The target is ubiquitin-related modifier 1 from Kluyveromyces lactis: MVRVIIEFLGGLDVIVKKQRQYKVDVQLDGKDEINVGDLIQWIVDNLIEHEGDVNVFLENDSIRPGILTLINDTDWELEGEKEYVLEDGDVVSFTSTLHGG

The starting antibody Fv, with each chain numbered sequentially: VH: QVELVQSGAEVKKPGESLKISCKGSGYTFTRSATGWVRQAPGKGLEWMGIIFLYDGGIRYSPSFQGQVTISADKSISTAYLQWSSLKASDTAMYYCATETLTEEIILYWGQGTLVTVSS VL: DIALTQPASVSGSPGQSITISCTGTSSDILSFDLVSWYQQHPGKAPKLMIYDGSNRPSGVSNRFSGSKSGNTASLTISGLQAEDEADYYCSSLVLSVEISVFGGGTKLTVL

Predicted structure:
């Protein structure tokens, strides 16, 4: 179990019950460590309100292109993306930047 | 201070190629997206497409898919809009726009590039 | 087919309130929580007045407000002033395909 803060920015909150921030305890059976890939699946299973909205968040079983993913304000690419092991108090944010056009 | 500076006005003939630019400063270009908007003389705004600089993704409006190419050069913080063969109907003002990643959405626009295509 | 419909023009007298509508043709693709409003004076780039339905960026007068009901978003301008005379565009984000759509625009005349 890991306690994390999840943020949905740039209008993404519309697919997660119009709530921009979630403070959650993430737990998966048989896992001692929870990584960002596990968190993404947890979000799909627990927070996305309608099954039709999953493709707003995912493409080809990964974060949809055009969503900026940050771990503690750092681009997740620099932290190992889905393989980053979450620690208590980590902030993971998902931002759409479509307002720029 | 966030700023978008576009390349100068262009006068072209049908069939010619063109690449116009939008240079950003005062923000982290690779954490942003740059969109392109067309406005034909006396007409409304039309969304053309966007490039996401943090992952290289590009999306086009269905009306412009296959008609233009959007690209960027991250080393000089510059986005581009390109035609391989201009048409008279491409005569318009072209704006680039970007947003900053803050709690508040602030949208910045370039000054516009007027493209005139006539024989 | 994705379209946002606005009236071609609206008018009002100084000090009055006016409302500009923006109606979608398909609710499955558009979210009216993600409507933005732009003001454009002649010869100028557009200016963002309202984003995500009802939020005002810093520096935008509180005379401008956004709202929605069903497939219709609305921009209301209270205390109408001469400088409000401009073209106004709504825009909606279509997150499922990562595109944006503009309405046809509304010319506001201040009489």
């Amino acid at each position: 179990m890991v306690r994390v803060i999840i943020e949905f920015l740039g209008g993404l909150d519309v697919i997660v019950k119009k709530q921009r921030q979630y403070k959650v305890d993430v737990q998966l059976d048989g896992k001692d460590e929870i990584n960002v890939g596990d968190l993404i699946q947890w979000i799909v299973d627990n927070l996305i309100e309608h099954e039709g909205d999953v493709n707003v968040f995912l493409e080809n079983d990964s974060i949809r292109p055009g969503i900026l993913t940050l771990i503690n304000d750092t681009d997740w690419e620099l932290e190992g993306e889905k393989e980053y092991v979450l620690e208590d108090g980590d902030v993971v944010s998902f931002t759409s930047t479509l307002h720029g056009g | 201070q966030v700023e978008l500076v576009q390349s100068g006005a262009e006068v072209k003939k049908p069939g010619e190629s063109l690449k116009i630019s939008c240079k950003g400063s005062g923000y982290t270009f690779t954490r942003s997206a740059t969109g392109w908007v067309r406005q034909a003389p006396g007409k409304g705004l039309e969304w053309m497409g966007i490039i996401f600089l943090y992952d290289g993704g590009i999306r086009y409006s269905p009306s412009f898919q296959g008609q233009v190419t959007i690209s960027a050069d991250k080393s000089i913080s510059t986005a581009y809009l390109q035609w391989s063969s201009l048409k008279a109907s491409d005569t318009a003002m072209y704006y680039c726009a970007t947003e900053t990643l803050t709690e508040e959405i602030i949208l910045y626009w370039g000054q516009g590039t007027l493209v005139t295509v006539s024989s | 087919d994705i379209a946002l419909t606005q009236p071609a023009s609206v008018s009002g007298s100084p000090g009055q309130s006016i409302t500009i509508s923006c109606t979608g043709t398909s609710s499955d693709i558009l979210s009216f929580d993600l409507v933005s409003w732009y003001q454009q004076h002649p010869g100028k780039a557009p200016k963002l007045m309202i984003y995500d339905g009802s939020n005002r960026p810093s520096g935008v007068s509180n005379r401008f407000s956004g709202s929605k009901s069903g497939n219709t978003a609305s921009l209301t301008i209270s205390g109408l002033q001469a400088e409000d005379e401009a073209d106004y565009y709504c825009s909606s984000l279509v997150l499922s395909v990562e595109i944006s759509v503009f309405g046809g625009g509304t010319k506001l005349t201040v009489l």

All structures and outcomes described here are computed predictions that have not been checked by experiment.

The first mutant changes T to Q at heavy position 98 and S to W at light position 96. Predicted binding is far weaker. Heavy T98 only grazes target G100, while the light S96 backbone hydrogen bonds to target R64. The mutant cannot be placed reliably on the target, so the cause is unclear, and the starting design stays.

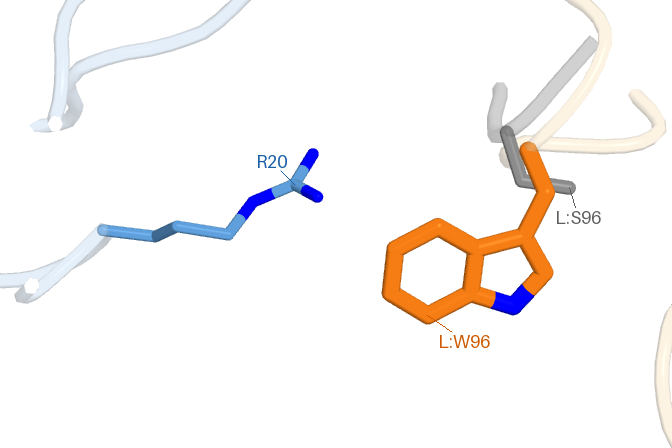
S to W at light position 96 near target R20, with the binders overlaid, the old side chain gray, the new orange and the target blue. Here and below, any dashes link polar atoms that lie close in one sampled model; some don't hold up in repeat predictions, and the text doesn't count them.

Changing A to Y at heavy position 97 and E to D at heavy position 99 gives a far better predicted binder. Where alanine hardly reaches, tyrosine packs against target G100 and G101 and hydrogen bonds to the latter's backbone. The shorter aspartate still touches target T97 but gives up backbone bonds to target H99 and G100. Fuller packing around the target's tail may outweigh that loss. Both changes are carried forward.

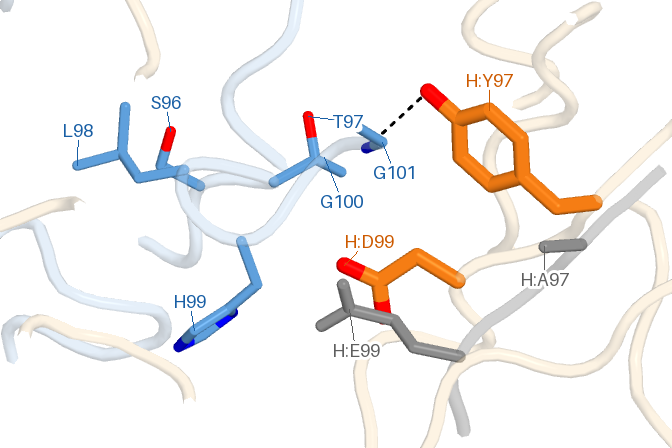
A to Y at heavy position 97 and E to D at heavy position 99, along target S96 through G101.

With L to V at heavy position 107 and E to Q at light position 98, predicted binding is about the same. Valine packs against target G100. Glutamine trades a salt bridge with target R64 for hydrogen bonds to that residue and the target P65 backbone, possibly an even exchange. Neither change is kept.

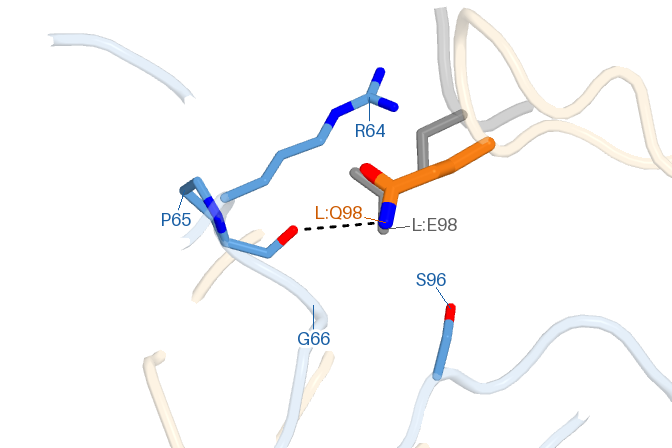
E to Q at light position 98, beside target R64, P65 and G66.

The next mutant alters the heavy chain: A to G at position 33, Y to H at 54, Y to A at 97 and D to S at 99. It is a better predicted binder and becomes the best design so far. Histidine hydrogen bonds to the target backbone at P65 and I67, where tyrosine bonded at G66. The heavy Y97 bond disappears, but heavy S99 and G35 both bond to the target G100 backbone. Smaller side chains may let the tail settle differently, though no single change can be credited.

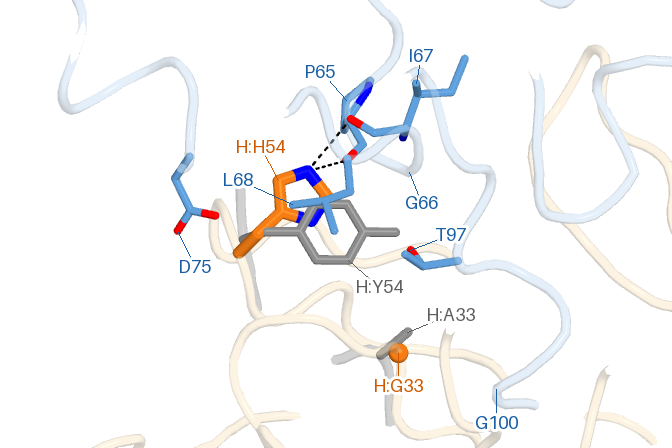
Y to H at heavy position 54 and A to G at heavy position 33, with target P65 through L68, T97 and G100.

S to Y at heavy position 32, together with F to R at heavy position 52, is expected to reduce affinity sharply. Heavy S32 makes little contact, but heavy F52 lies against target P65, G66, T97 and L98. A charge probably suits this largely nonpolar patch poorly, although no dependable pose emerges to show it. Both changes are dropped.

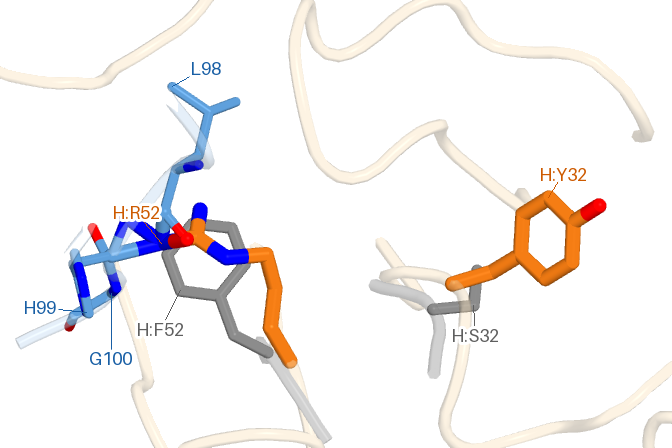
F to R at heavy position 52 and S to Y at heavy position 32, overlaid near target L98, H99 and G100.

H to Y at heavy position 54 and L to P at light position 93 leave predicted binding essentially unchanged. Tyrosine again hydrogen bonds to target T97 and the G66 backbone, while proline holds target L98 but loses H99. Either ring seems workable at heavy position 54, and the best design so far stands.

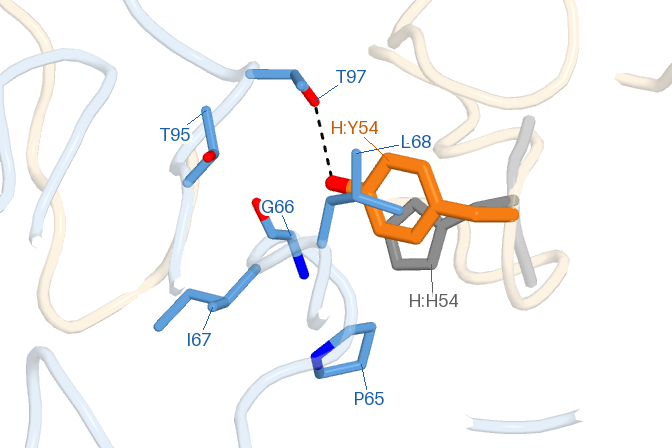
H to Y at heavy position 54, against target P65 through L68 and T97.

A mutant with G to Y at heavy position 33 and I to H at heavy position 50 is a much poorer predicted binder. Tyrosine adds packing against target T97 and L98, but histidine lacks isoleucine's contact with target G100, and the heavy G35 bond to that glycine disappears. Added bulk or polarity may displace the tail. The pair is discarded.

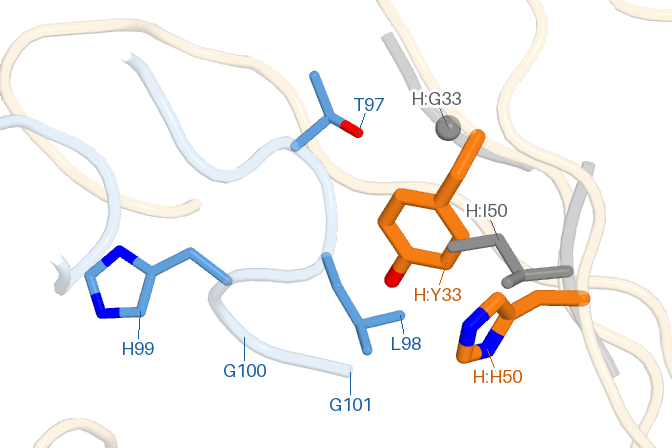
G to Y at heavy position 33 and I to H at heavy position 50, along target T97 through G101.

G to S at heavy position 33 and D to L at light position 52 are expected to enhance affinity. Unlike glycine, serine hydrogen bonds to the target T97 backbone and to target H99. Leucine gives up aspartate's bond to that histidine and rests against target G10 and G11. A small hydroxyl plausibly fits beside the tail, while the glycines offer leucine a flat surface. Both changes enter the best design so far.

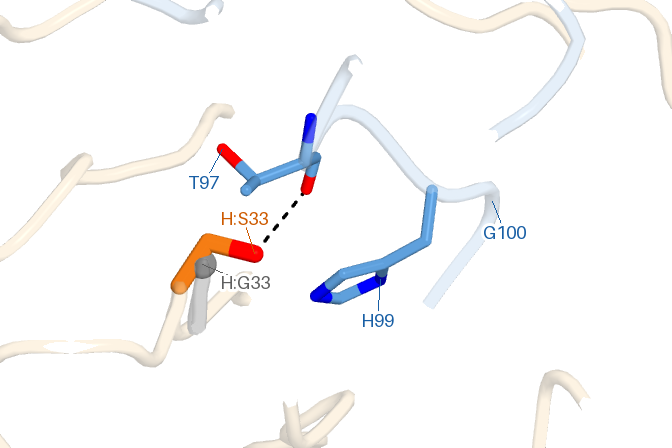
G to S at heavy position 33, beside target T97, H99 and G100.

Another mutant combines F to T at heavy position 52, L to S at heavy 107, S to W at light 96 and V to Q at light 97. Predicted binding is far weaker, and none is kept. The heavy changes remove large side chains that cover target P65, L98 and H99, and the light changes fall beside target R64. Without a trustworthy pose, their effects remain unresolved.

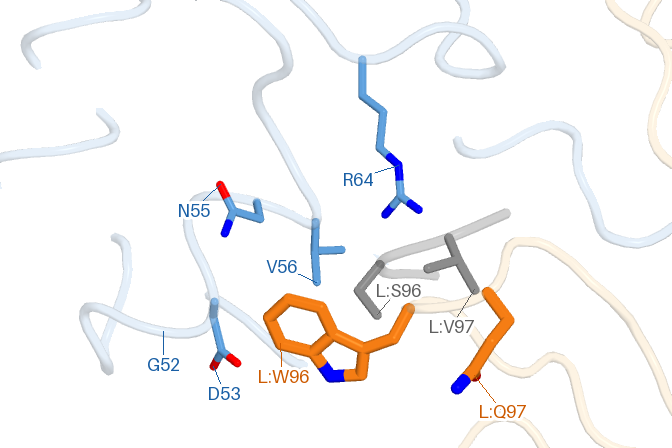
S to W at light position 96 and V to Q at light position 97, near target D53, V56 and R64.

R to K at heavy position 31 and D to E at heavy position 55 make little difference to predicted binding. Lysine loses arginine's packing against target L70, bond to the D73 backbone and salt bridge with D75, while glutamate still touches target P65. The contacts do not explain why these losses cost so little. Neither change is adopted.

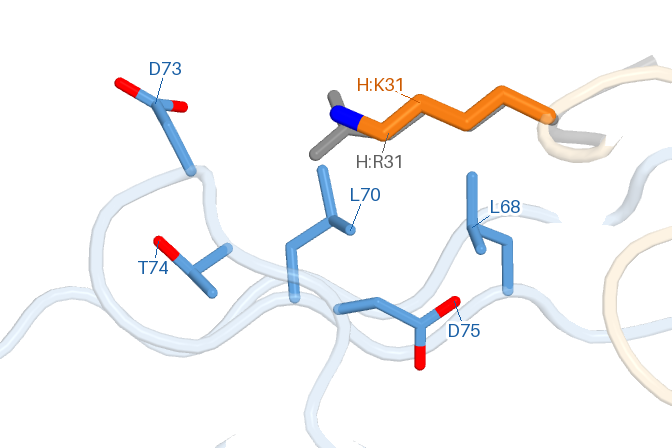
R to K at heavy position 31, near target L70, D73 and D75.

F to A at heavy position 52 with E to Q at light position 98 yields a far poorer predicted binder, which is set aside. Alanine retains target L98 but loses P65, G66 and T97, and glutamine forfeits the salt bridge with target R64. Since an earlier mutant tolerates this glutamine, the missing ring is the likelier cause.

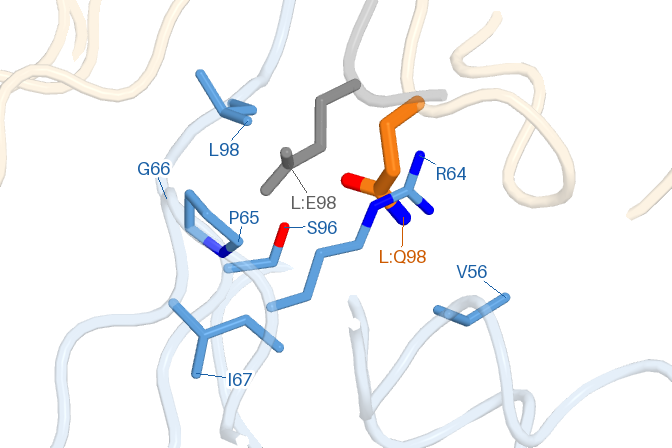
E to Q at light position 98, with target R64, G66 and L98.

After G to L at heavy position 35 and L to Y at heavy position 107, predicted binding is much weaker. Tyrosine adds a bond to the target L98 backbone, but leucine finds no stable partner, and heavy S33 loses its bonds to target H99. The larger residues may crowd the tail, and both are dropped.

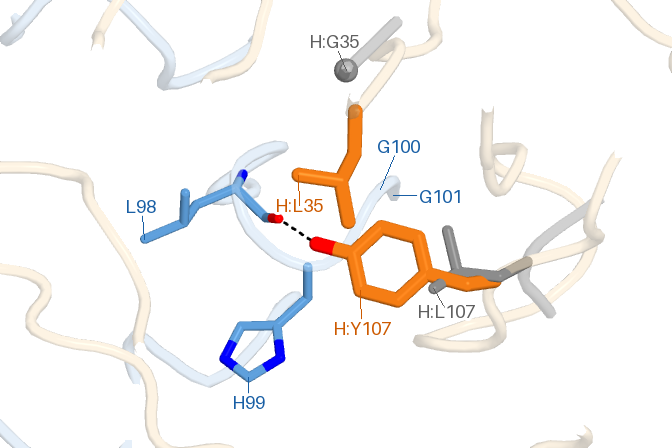
L to Y at heavy position 107 and G to L at heavy position 35, around target L98 through G101.

The following mutant carries S to G at heavy position 33, F to M at heavy 52, D to N at heavy 55 and L to D at light 52. It is expected to reduce affinity greatly and is not retained. Serine's bonds to target T97 and H99 vanish, as does leucine's packing against target G10 and G11. Methionine covers most of phenylalanine's patch, and asparagine bonds to the target P65 backbone. Undoing the earlier serine and leucine pair probably explains part of the decline.

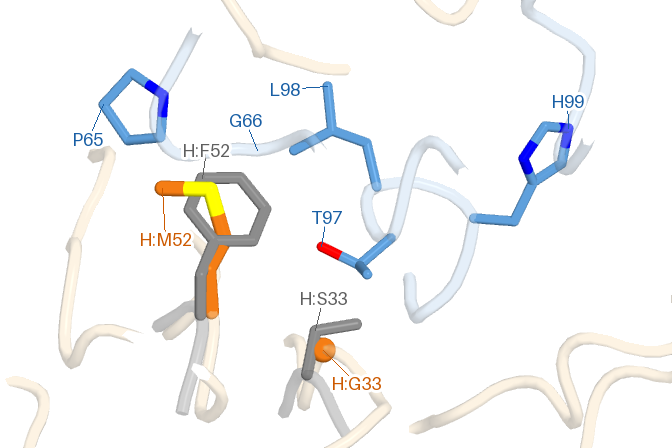
F to M at heavy position 52 and S to G at heavy position 33, with target P65, G66 and T97 through H99.

S to H at heavy position 33 and I to M at light position 99 produce a much poorer predicted binder, with no reliable placement. Light I99 only brushes target L98, whereas heavy S33 bonds to target T97 and H99, so a ring in serine's place is the more plausible culprit. The best design so far is unchanged.

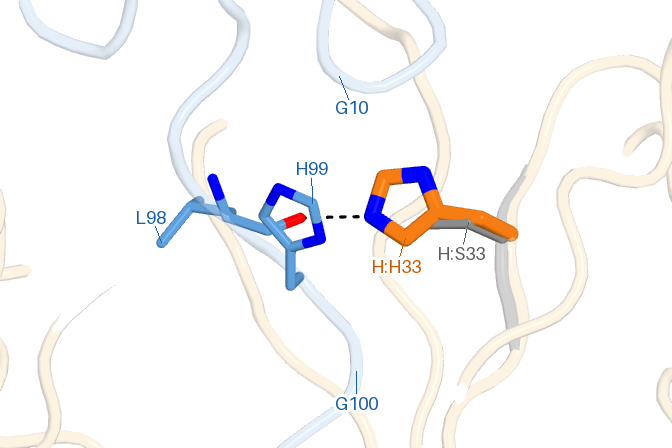
S to H at heavy position 33, overlaid near target G10, L98, H99 and G100.

With D to I at heavy position 55, A to Q at heavy 97, D to F at light 33 and V to F at light 94, predicted binding is slightly weaker. Isoleucine still meets target P65, and light F94 remains peripheral. Glutamine bonds to target H99 and the G100 backbone, but light F33 loses the salt bridge with target K18. Gains and losses may nearly cancel, and the set is left behind.

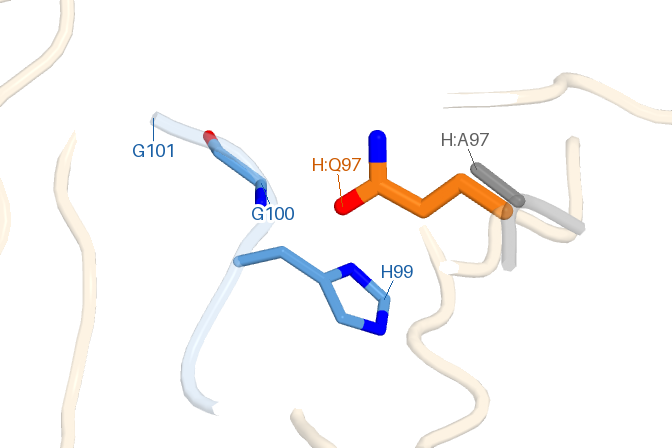
A to Q at heavy position 97, beside target H99, G100 and G101.

G to L at heavy position 35 and L to I at light position 93 are expected to reduce affinity substantially. The new leucine touches target G101 and isoleucine adds target G100, yet heavy S33 again loses its bonds to target H99. Both mutants with heavy L35 share this loss, suggesting that it disturbs the tail. Neither change is kept.

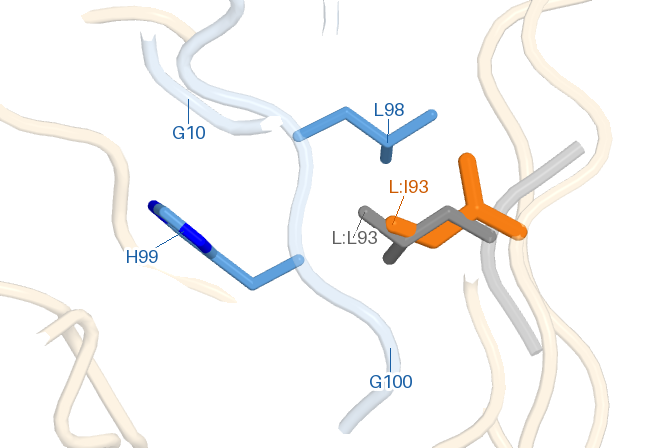
L to I at light position 93, with target G10, L98, H99 and G100.

A further mutant has G to T at heavy position 35, T to Y at heavy 98, V to W at light 97 and S to H at light 100. It is a far poorer predicted binder and is discarded. Each change enlarges a residue that only skims the target's tail or R64. Crowding is plausible, but the pose is too uncertain to tell.

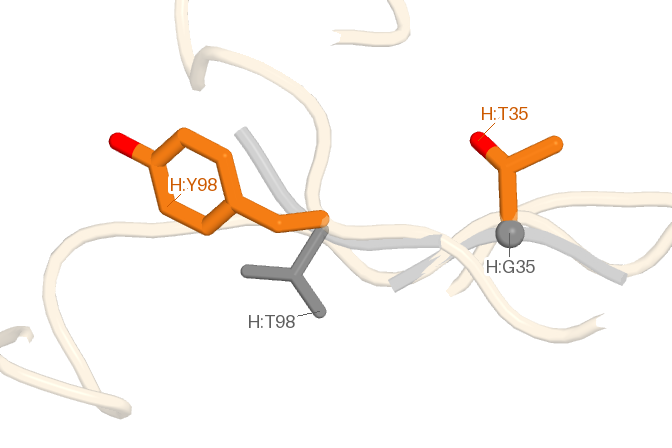
G to T at heavy position 35 and T to Y at heavy position 98, overlaid with no target residue in view.

D to M at heavy position 55 and E to Y at heavy position 103 make predicted binding slightly stronger, and both are kept. Methionine preserves the contact with target P65 using a nonpolar side chain. Where glutamate has no lasting contact, tyrosine hydrogen bonds to target E7 and packs against target L9, which may usefully widen the interface.

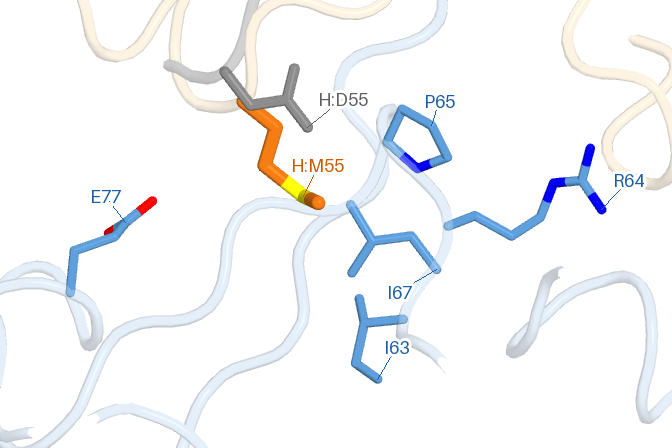
D to M at heavy position 55, near target I63, R64, P65 and I67.

This last mutant is the best overall, and a far better predicted binder than the starting design: VH: QVELVQSGAEVKKPGESLKISCKGSGYTFTRSSTGWVRQAPGKGLEWMGIIFLHMGGIRYSPSFQGQVTISADKSISTAYLQWSSLKASDTAMYYCATSTLTYEIILYWGQGTLVTVSS VL: DIALTQPASVSGSPGQSITISCTGTSSDILSFDLVSWYQQHPGKAPKLMIYLGSNRPSGVSNRFSGSKSGNTASLTISGLQAEDEADYYCSSLVLSVEISVFGGGTKLTVL

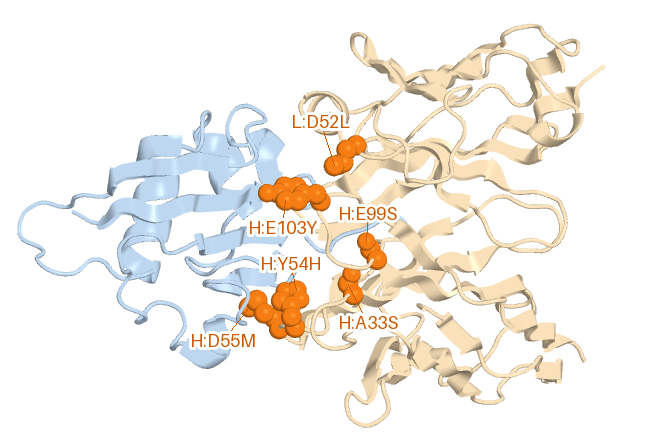
The final complex, with the target pale blue, the binder pale orange and side chains that differ from the start as orange spheres.

The predictions favor a binder that encloses the target's tail, T97 through G101, without crowding it. That means a small hydrogen-bonding serine at heavy position 33, glycine at heavy 35, and a hydrophobic lining from heavy W47, I50 and L107 and light L93. Along target R64 through L68, they favor phenylalanine at heavy 52, a hydrogen-bonding ring at heavy 54, serine at light 96 and a polar partner for the arginine at light 98. Light L52 and heavy Y103 extend the packing toward target L9 through G11, although each is favored only alongside another change. Heavy positions 55 and 97 appear more permissive. The changes to avoid, all inferred from combined mutants, are bulk at heavy 33 or 35, loss of the ring at heavy 52, and tryptophan at light 96.